The target is ribosome hibernation promoting factor from Clostridia, a protein that helps bacteria keep idle ribosomes inactive. The sequence shown may be one domain of it.

Target sequence: MNITIIGRKCTPRENFKKRAEKKLAKIERFFGSDIDVKLTATVEKTSQTVEITIMHKGLIFRSQGKAVNLDDALDICVDALVRQIRKNKTRVAKRLREGNFDELIATPEVTETTEEAEELHFDVVRRKTIALKPQTLEDAILQMNLLGHKFFVFQNAESDEMEVVYAREDGGYGLIIPEFK

The starting design is a 68-residue minibinder with five strands.

Starting sequence: QFILPNPKAQIFPIDVTDNDGNQILELIIFPIKKDKDGKTVTYNIIIIFRDKDGKIKFEILKVEIKRQ

Structure prediction before any mutation:
């Protein structure tokens, strides 16, 4: 199990980290192999929040817990995550056995935009395939704005690479340039 | 620091709300296919969002580019 614990407005204490690792180790057995886990702990004036994201063989599991302290928030978060896993166990097991990473993430084989998707809590995966044509960053921003979108995937005509531009809430723009080596 | 499920996957928090009220939380981006000459590359982009009912959902874009 690979676990990353991040504190926002706090430094999680060692006893919290050990407790979180112990609880997450129990969850790992549902997956049958090592999992990658991100845990974010946030401390604010009136509440403390734990968010957990598990990524395993192209499946993403996420839960959140809020309480007056991080230990209680952790318990709430883990309990919600376990319920999600148990409720969706058959579909999770089927997806993991098929072994196609893209297919497991992207395509419910039965067009799962149905009522069943609402029970799963990690549900409704819709796949779109796009072949991009080169365009400039300025044109990508314009297209994003004209479409009313908050992010836009494009091939940068200057780099020939795939990039993502997004509209920040403060009115500026962010640019994502992934590097794969 | 994030632990990536694919060694090449990168996670980008963007945290913006679209016009339909969906809060887009993160993009997870990784390559899935590269032609032998390296000119055609296919990526997956996993969009993690919270809908207006508060449910966490995700959507997958498969993106193909052709390099010059």
């Amino acid at each position: 199990m690979n676990i990353t614990i991040i504190g926002r407005k706090c430094t999680p204490r060692e006893n919290f980290k050990k407790r979180a690792e112990k609880k997450l180790a129990k969850i790992e057995r549902f997956f049958g192999s090592d999992i990658d886990v991100k845990l974010t702990a946030t401390v604010e004036k009136t509440s403390q929040t734990v968010e957990i994201t598990i990524m395993h063989k192209g499946l993403i599991f996420r839960s959140q817990g809020k309480a007056v302290n991080l230990d209680d928030a952790l318990d709430i978060c883990v309990d919600a995550l376990v319920r999600q896993i148990r409720k969706n166990k058959t579909r999770v097991a089927k997806r993991l056995r098929e072994g196609n990473f893209d297919e497991l993430i992207a395509t419910p084989e039965v067009t799962e935009t149905t009522e069943e998707a609402e029970e799963l809590h990690f549900d409704v995966v819709r796949r779109k395939t796009i072949a991009l044509k080169p365009q400039t960053l300025e044109d990508a921003i314009l297209q994003m704005n004209l479409l009313g979108h908050k992010f836009f995937v494009f091939q940068n005509a200057e780099s020939d690479e795939m990039e993502v531009v997004y509209a920040r809430e403060d009115g500026g723009y962010g640019l994502i340039i992934p590097e794969f080596k | 620091q994030f632990i990536l499920p694919n060694p090449k996957a990168q996670i980008f928090p963007i945290d913006v709300t679209d016009n339909d009220g969906n809060q887009i939380l993160e993009l997870i981006i990784f390559p899935i296919k590269k032609d032998k000459d390296g000119k055609t590359v296919t990526y997956n982009i996993i969009i993690i969002f919270r809908d207006k009912d508060g449910k966490i959902k995700f959507e997958i874009l498969k993106v193909e580019i052709k390099r010059q």

The site lies mainly in the target's C-terminal part. The binder's fifth strand pairs with the target's backbone from R126 to L132, while its other strands and loops cover a largely hydrophobic surface that includes the target's F151, V153, M162, P178 and F180.

None of these binders has been made or tested, and all structures and binding effects are predictions. Each candidate is built on, and compared with, the best design so far, called the incumbent. Substitutions always refer to the binder.

## Candidate 1

Once F2Y, L27V and I29L are introduced, the design becomes a weaker binder in the prediction, and the starting design remains the incumbent. In the binder's third strand, L27 originally rests against the target's F151 and V164, and I29 against P178 and F180; first-strand F2 has no steady contact. Shortening one hydrophobic side chain and reshaping another may spoil the fit, but the candidate has no reliable modelled position in which to check this.

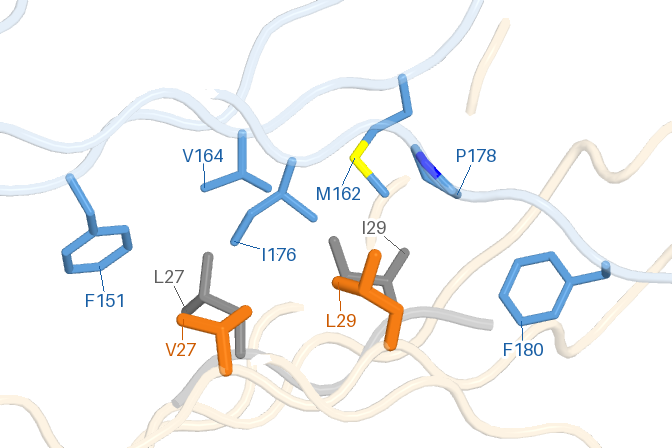
I29L and L27V near the target's F151, V164, P178 and F180, with old side chains gray, new ones orange and target residues blue. Each close-up shows one of several predicted models, with close polar atoms joined by dashes; some don't hold up in repeat predictions, and the text doesn't count them.

## Candidate 2

With I47M, K66L and R67Q, the complex is predicted to form about as readily, so the incumbent stays. Methionine in the fourth strand keeps isoleucine's contact with the target's F151. At the end of the fifth strand, L66 trades a backbone hydrogen bond to the target's Q155 for backbone pairing with L132 and packing against L132 and K133. The neighbouring glutamine loses arginine's salt bridge to the target's E161. Gains and losses may cancel as the binder shifts.

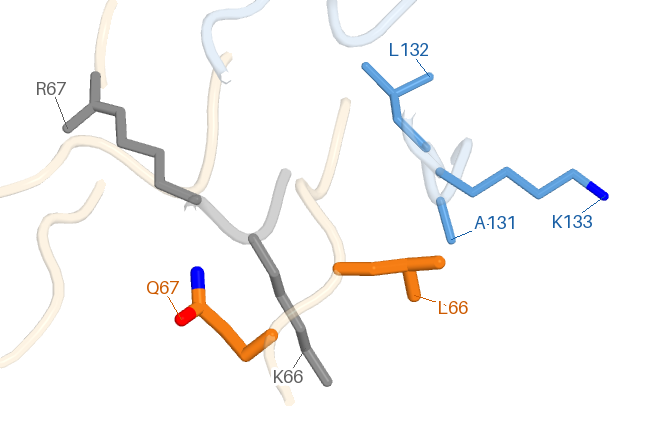
K66L and R67Q beside the target's A131, L132 and K133, with the old binder overlaid on the new pose.

## Candidate 3

Introduced together, P5L, N44D and I65F improve predicted binding, giving a new incumbent. In the fifth strand, F65 meets the same target residues as isoleucine: L132, Q155, E161 and M162. Its larger ring may fill that space better. However, the binder also shifts and its loop residue L5 begins to graze the target's G58 and L59, so the credit cannot be assigned. Fourth-strand position 44 has no steady contact either way.

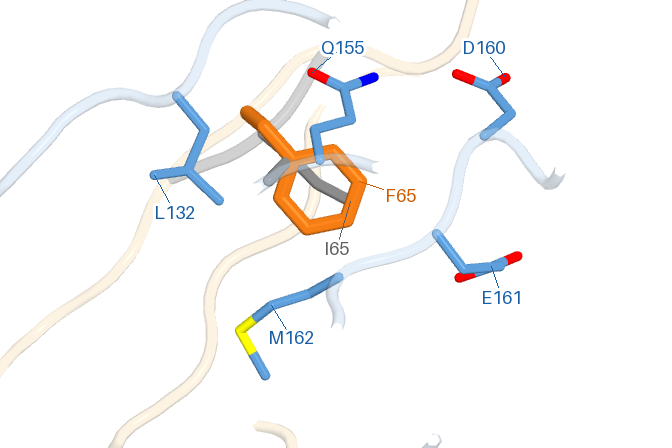
I65F among the target's L132, Q155, E161 and M162, with the old binder overlaid on the new pose.

## Candidate 4

The binder receives Q1E, L25F and F65E. The predicted outcome is a steep decline, and all are discarded. The binder's N-terminal Q1 and loop residue L25 only brush the target in the incumbent, which makes F65E the main suspect. It replaces a packed ring with a negative charge near the target's hydrophobic L132 and M162 and acidic E161. The new complex is too uncertain to confirm that reading.

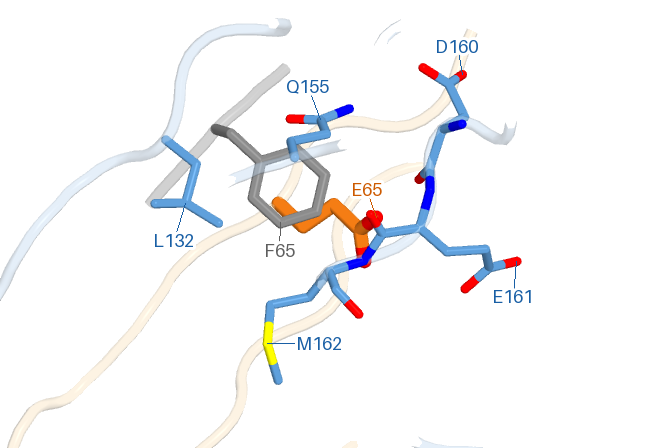
F65E beside the target's L132, D160, E161 and M162.

## Candidate 5

Once F12M and Y43V are in place, the binder is expected to bind more weakly, and neither is kept. In the second strand, methionine retains phenylalanine's contact with the target's I176 but loses P178. In the fourth, valine still reaches the target's M162 and F180, though it offers less surface than tyrosine. The binder shifts, and its P31 leaves the target's F180. Broad aromatic rings may cover this surface better.

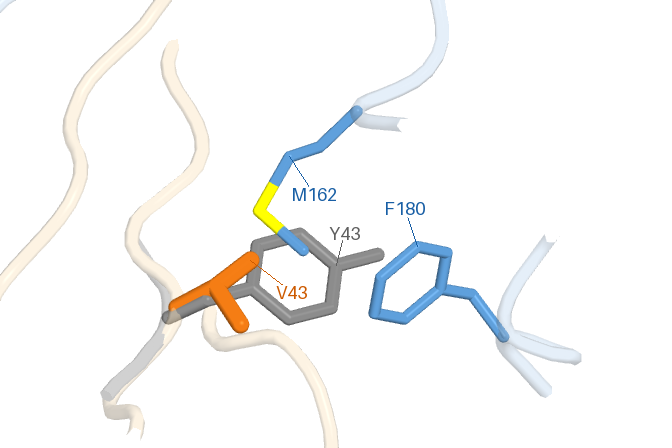
Y43V by the target's M162 and F180, with the old binder overlaid on the new pose.

## Candidate 6

Upon E26L, the modelled complex forms about as readily, leaving the incumbent in place. The binder's loop glutamate forms salt bridges with the target's K38 and R62, whereas leucine finds no lasting partner. Those bridges appear dispensable here, perhaps because exposed charges are already well satisfied by water, or because the shifted binder gains hydrogen bonds at its tail.

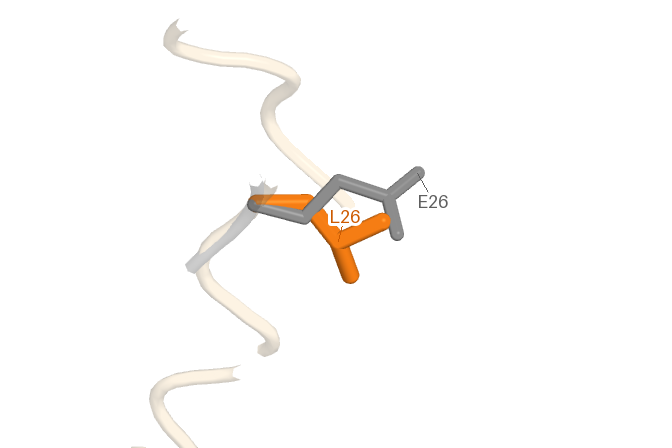
E26L, with the old binder overlaid on the new pose and no target residue close enough to draw.

## Candidate 7

When introduced together, Y43R and E64F impair predicted binding and are dropped. Arginine at 43 keeps the target's M162 but loses F180, plausibly because a flexible, charged chain is a poor substitute for a ring there. Fifth-strand F64 preserves backbone pairing with the target's I130 and L132 and adds packing on T129, although the binder's K62 loses that same contact.

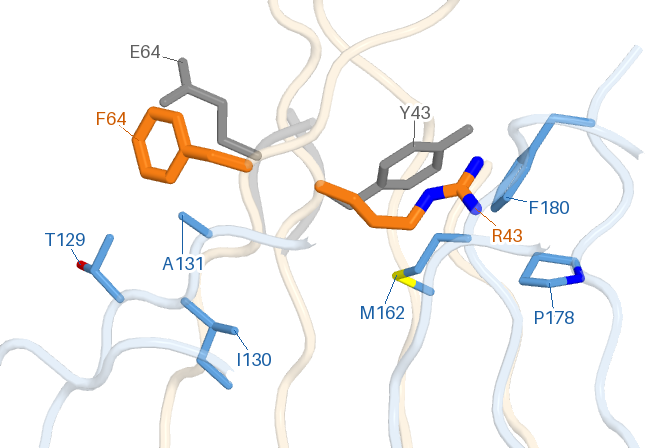
E64F and Y43R near the target's T129, I130, M162 and F180, with the old binder overlaid on the new pose.

## Candidate 8

The next substitutions are L4M and P31M. Predicted binding declines, so the incumbent stands. First-strand L4 only skims the target's G58 and L59, but third-strand P31 sits against F180. Neither methionine makes a steady contact, and as the binder moves, its I29 loses the target's P178 and F180. Compact, rigid proline may help seat this strand.

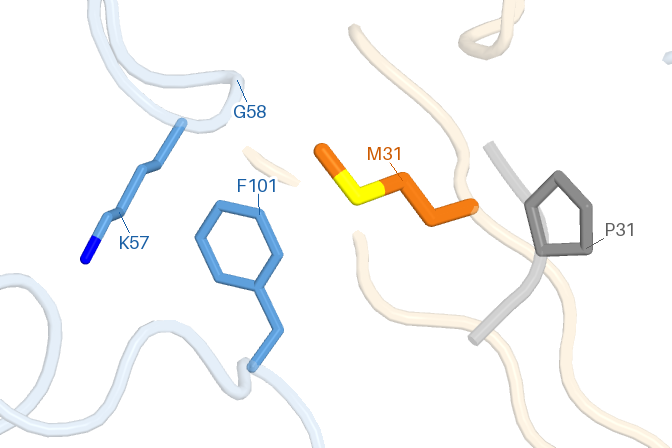
P31M with the target's K57, G58 and F101, and the old binder overlaid on the new pose.

## Candidate 9

Once Q10M and E26R are introduced, the design becomes a weaker predicted binder and is set aside. Second-strand Q10 hydrogen-bonds to the backbone of the target's E179; methionine cannot replace that bond, though it packs against P178 and F180. Arginine at 26 loses the salt bridges to the target's K38 and R62. Since leucine lost them at little cost, the missing hydrogen bond or repulsion between positive charges is a likelier cause.

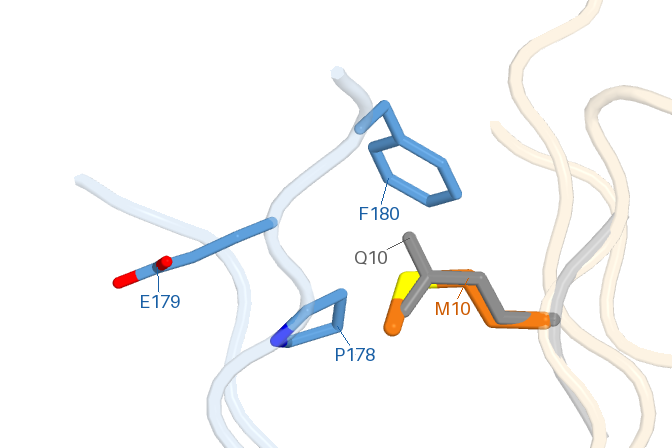
Q10M beside the target's P178, E179 and F180, with the old binder overlaid on the new pose.

## Candidate 10

With I3Y, E26T and F65R, the complex is predicted to form far less readily, and none is retained. No dependable binding arrangement emerges. First-strand I3 has only glancing contacts in the incumbent, and E26 has already proved replaceable by leucine. Suspicion again falls on position 65: both charges have now accompanied large losses, suggesting a need for hydrophobic packing, although neither was tried alone.

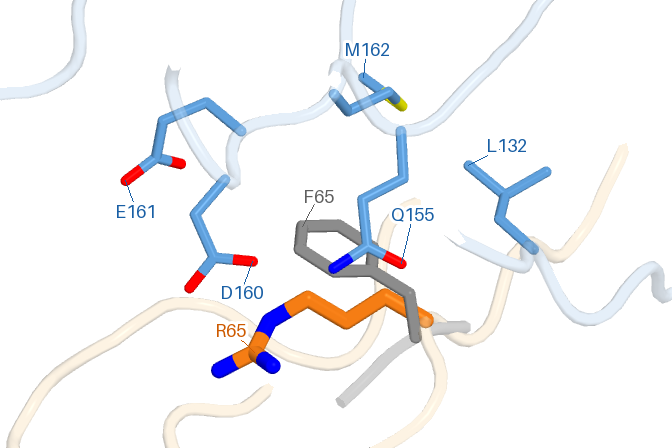
F65R near the target's L132, E161 and M162, with the variant overlaid on the earlier design's pose.

## Candidate 11

Introduced into the incumbent, L4E and I24P impair predicted binding and are not kept. Glutamate at 4 gains a salt bridge with the target's R95. However, proline in the loop gives up isoleucine's packing on the target's F151, and the binder's L27 loses F151 too. The new charge pair apparently cannot repay the lost hydrophobic cover.

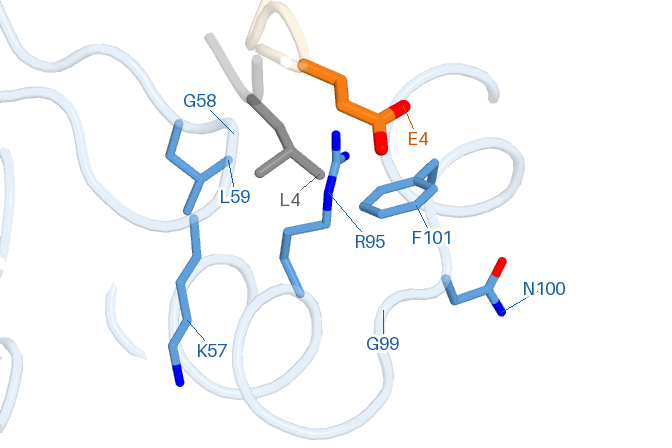
L4E near the target's G58, L59 and R95.

## Candidate 12

A single substitution is made, K62R. The predicted outcome is an improvement, and this becomes the incumbent. Both lysine and arginine pair through the fifth strand's backbone with the target's K128 and I130, and both lean on T129. The binder's E64 now touches T129 as well. The gain belongs to this substitution, though the contacts explain little of it; arginine's broad, flat tip may help organize its neighbours.

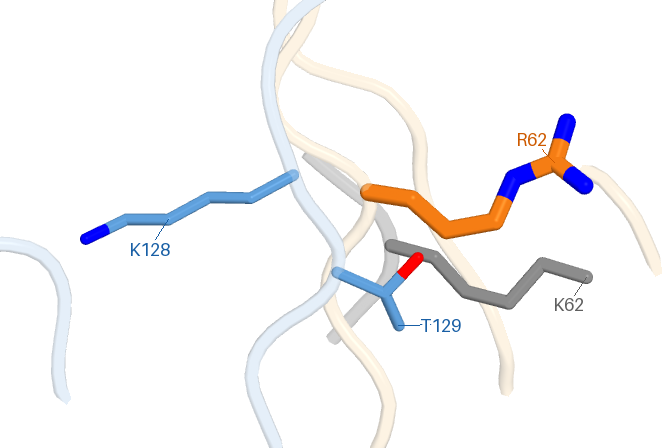
K62R beside the target's K128 and T129.

## Candidate 13

Once I32V is introduced, the binder is predicted to be neither appreciably tighter nor weaker, so isoleucine stays. This third-strand residue only grazes the target's D102 and L104, and the shorter valine makes no steady contact. Trimming such a marginal side chain seems to cost little.

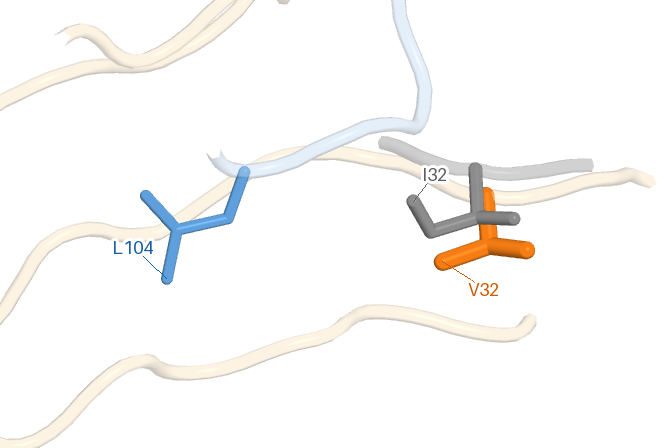
I32V near the target's L104.

## Candidate 14

Upon D18T and F30R, the modelled complex forms less readily, and the incumbent holds. Loop position 18 brushes the target's K150 before and after. In the third strand, F30 lightly touches the target's A106 and F180, and arginine only F180. These faint contacts do not explain the decline, though removing a negative charge near the target's lysine could contribute.

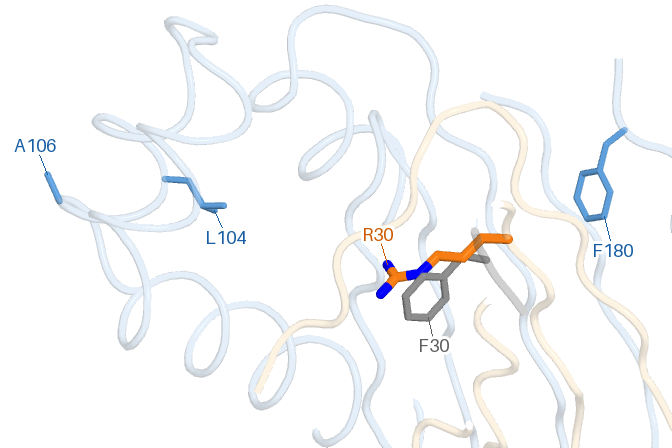
F30R near the target's L104, A106 and F180.

## Candidate 15

When introduced together, I48P and F58Y improve predicted binding, and both are carried forward. Fifth-strand Y58 keeps phenylalanine's packing on the target's F122 and V124 and its backbone pairing with D123 and V125, while adding packing on D123. Fourth-strand P48 gives up isoleucine's contact with the target's R62.

The binder also shifts and engages its first strand: Q1 hydrogen-bonds to the target's R62, and F2 packs on L59 and pairs with the backbone of T111. This wider interface may explain the gain, but neither substitution is isolated. Proline often disrupts strands, so this is no general recipe.

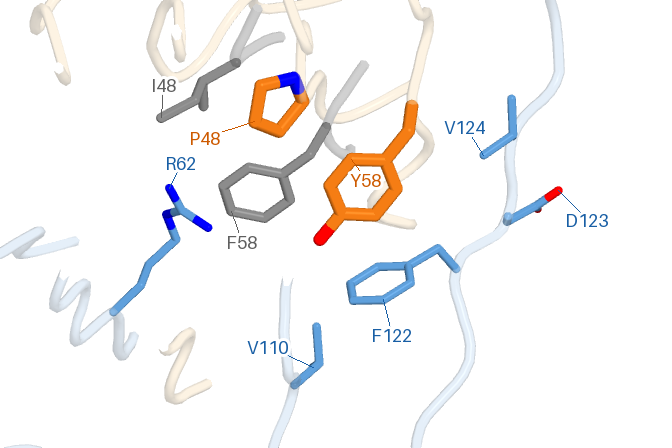
F58Y and I48P with the target's R62, V110, F122, D123 and V124.

## Candidate 16

The binder receives F30M, F49Y and L61F. Predicted binding declines, and the incumbent is unchanged. Methionine at 30 loses the target's A106, fourth-strand Y49 loosens its contact with V125, and fifth-strand F61 only grazes K128, where leucine packs. The binder's F2 also loses its pairing with the target's T111. Similar chemistry does not seem to guarantee a similar fit.

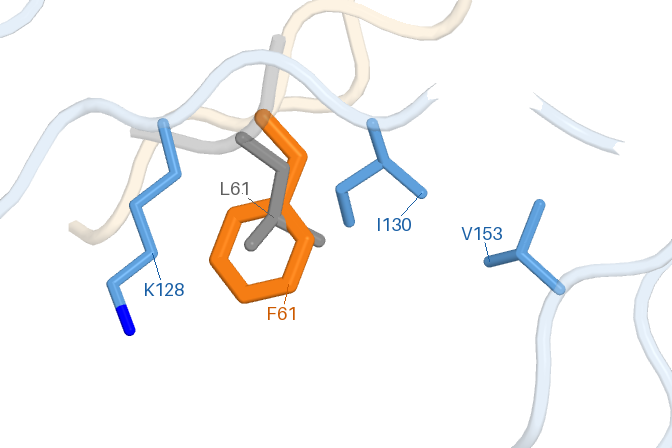
L61F near the target's K128, I130 and V153.

## Candidate 17

Once N19P is introduced, predicted binding is about as strong as before, and asparagine is retained. The binder's loop asparagine hydrogen-bonds to the backbone of the target's G148, which proline merely brushes. That bond may be worth little, or may be offset by new packing between the binder's L4 and the target's L59.

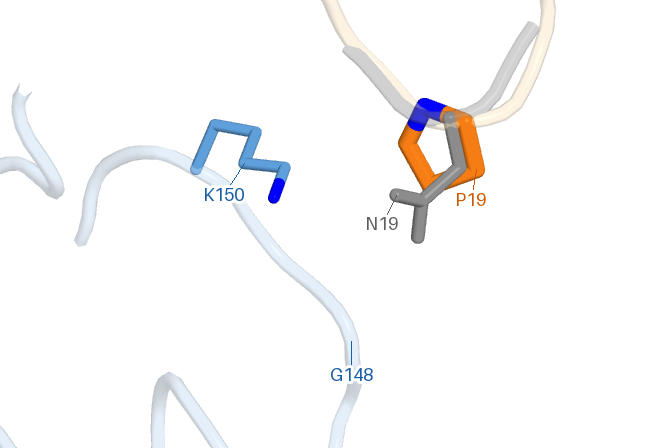
N19P beside the target's G148 and K150.

## Candidate 18

With Q10N, I11T and K66I, the complex is expected to form less readily, so none is adopted. The shorter asparagine touches the target's F180 but loses the hydrogen bond to E179. Next to it, polar threonine loses isoleucine's packing on the target's M55, G58 and I60. I66 gains backbone pairing and packing around the target's L132, much as leucine did. The binder shifts and loses first-strand contacts with the target's R62 and L59, and the losses apparently dominate.

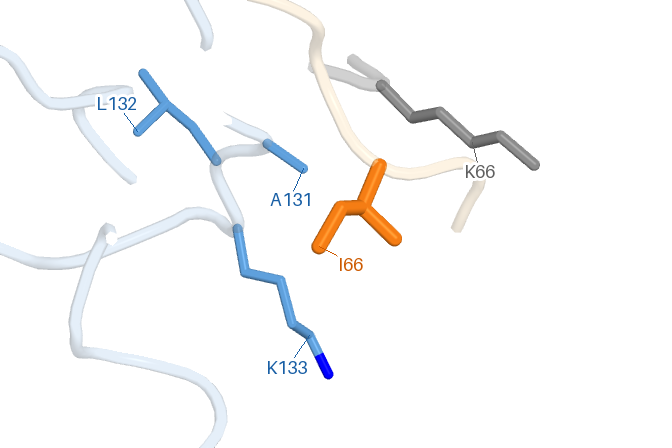
K66I beside the target's A131, L132 and K133, with the old binder overlaid on the new pose.

## The resulting design

The best design is candidate 15, carrying P5L, N44D, I48P, F58Y, K62R and I65F. It is predicted to bind far better than the start, with a confidently modelled interface.

Final sequence: QFILLNPKAQIFPIDVTDNDGNQILELIIFPIKKDKDGKTVTYDIIIPFRDKDGKIKYEILRVEFKRQ

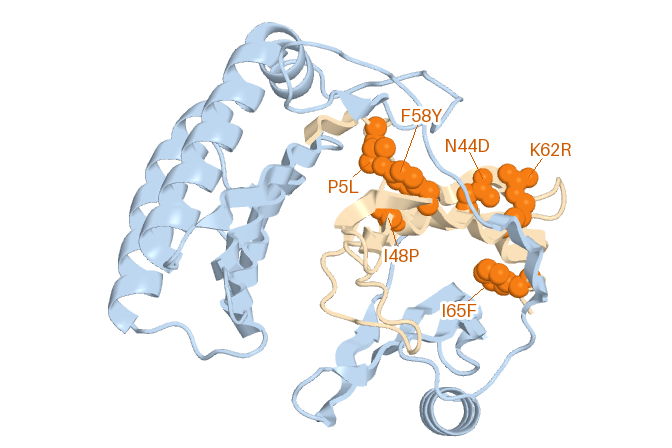
The final complex, with the target pale blue, the binder pale orange and side chains that differ from the start as orange spheres.

## What this target wants

The predictions favor a binder that pairs backbones with the target along two stretches. Binder positions 58 to 64 follow the target's D123 to L132, while the binder's first five residues engage the target's G58 to R62 and E109 to T111. Along the fifth strand, the favored side chains are tyrosine at 58, leucine at 61, arginine at 62 and phenylalanine at 65. Only the arginine's benefit is shown in isolation.

They also favor continuous hydrophobic cover, with aromatic rings at binder positions 12 and 43, aliphatic side chains at 11, 24, 27 and 29, and proline at 31. Glutamine at 10 supplies a hydrogen bond to the target's E179 backbone that neither replacement keeps. Binder positions 19, 26 and 32 each tolerate the one substitution tried alone.

The changes to avoid, judging from candidates with several substitutions, are a charge at binder position 65, a smaller or charged residue at 43, and any trade that gives up packing on the target's F151 or F180 for a peripheral polar contact.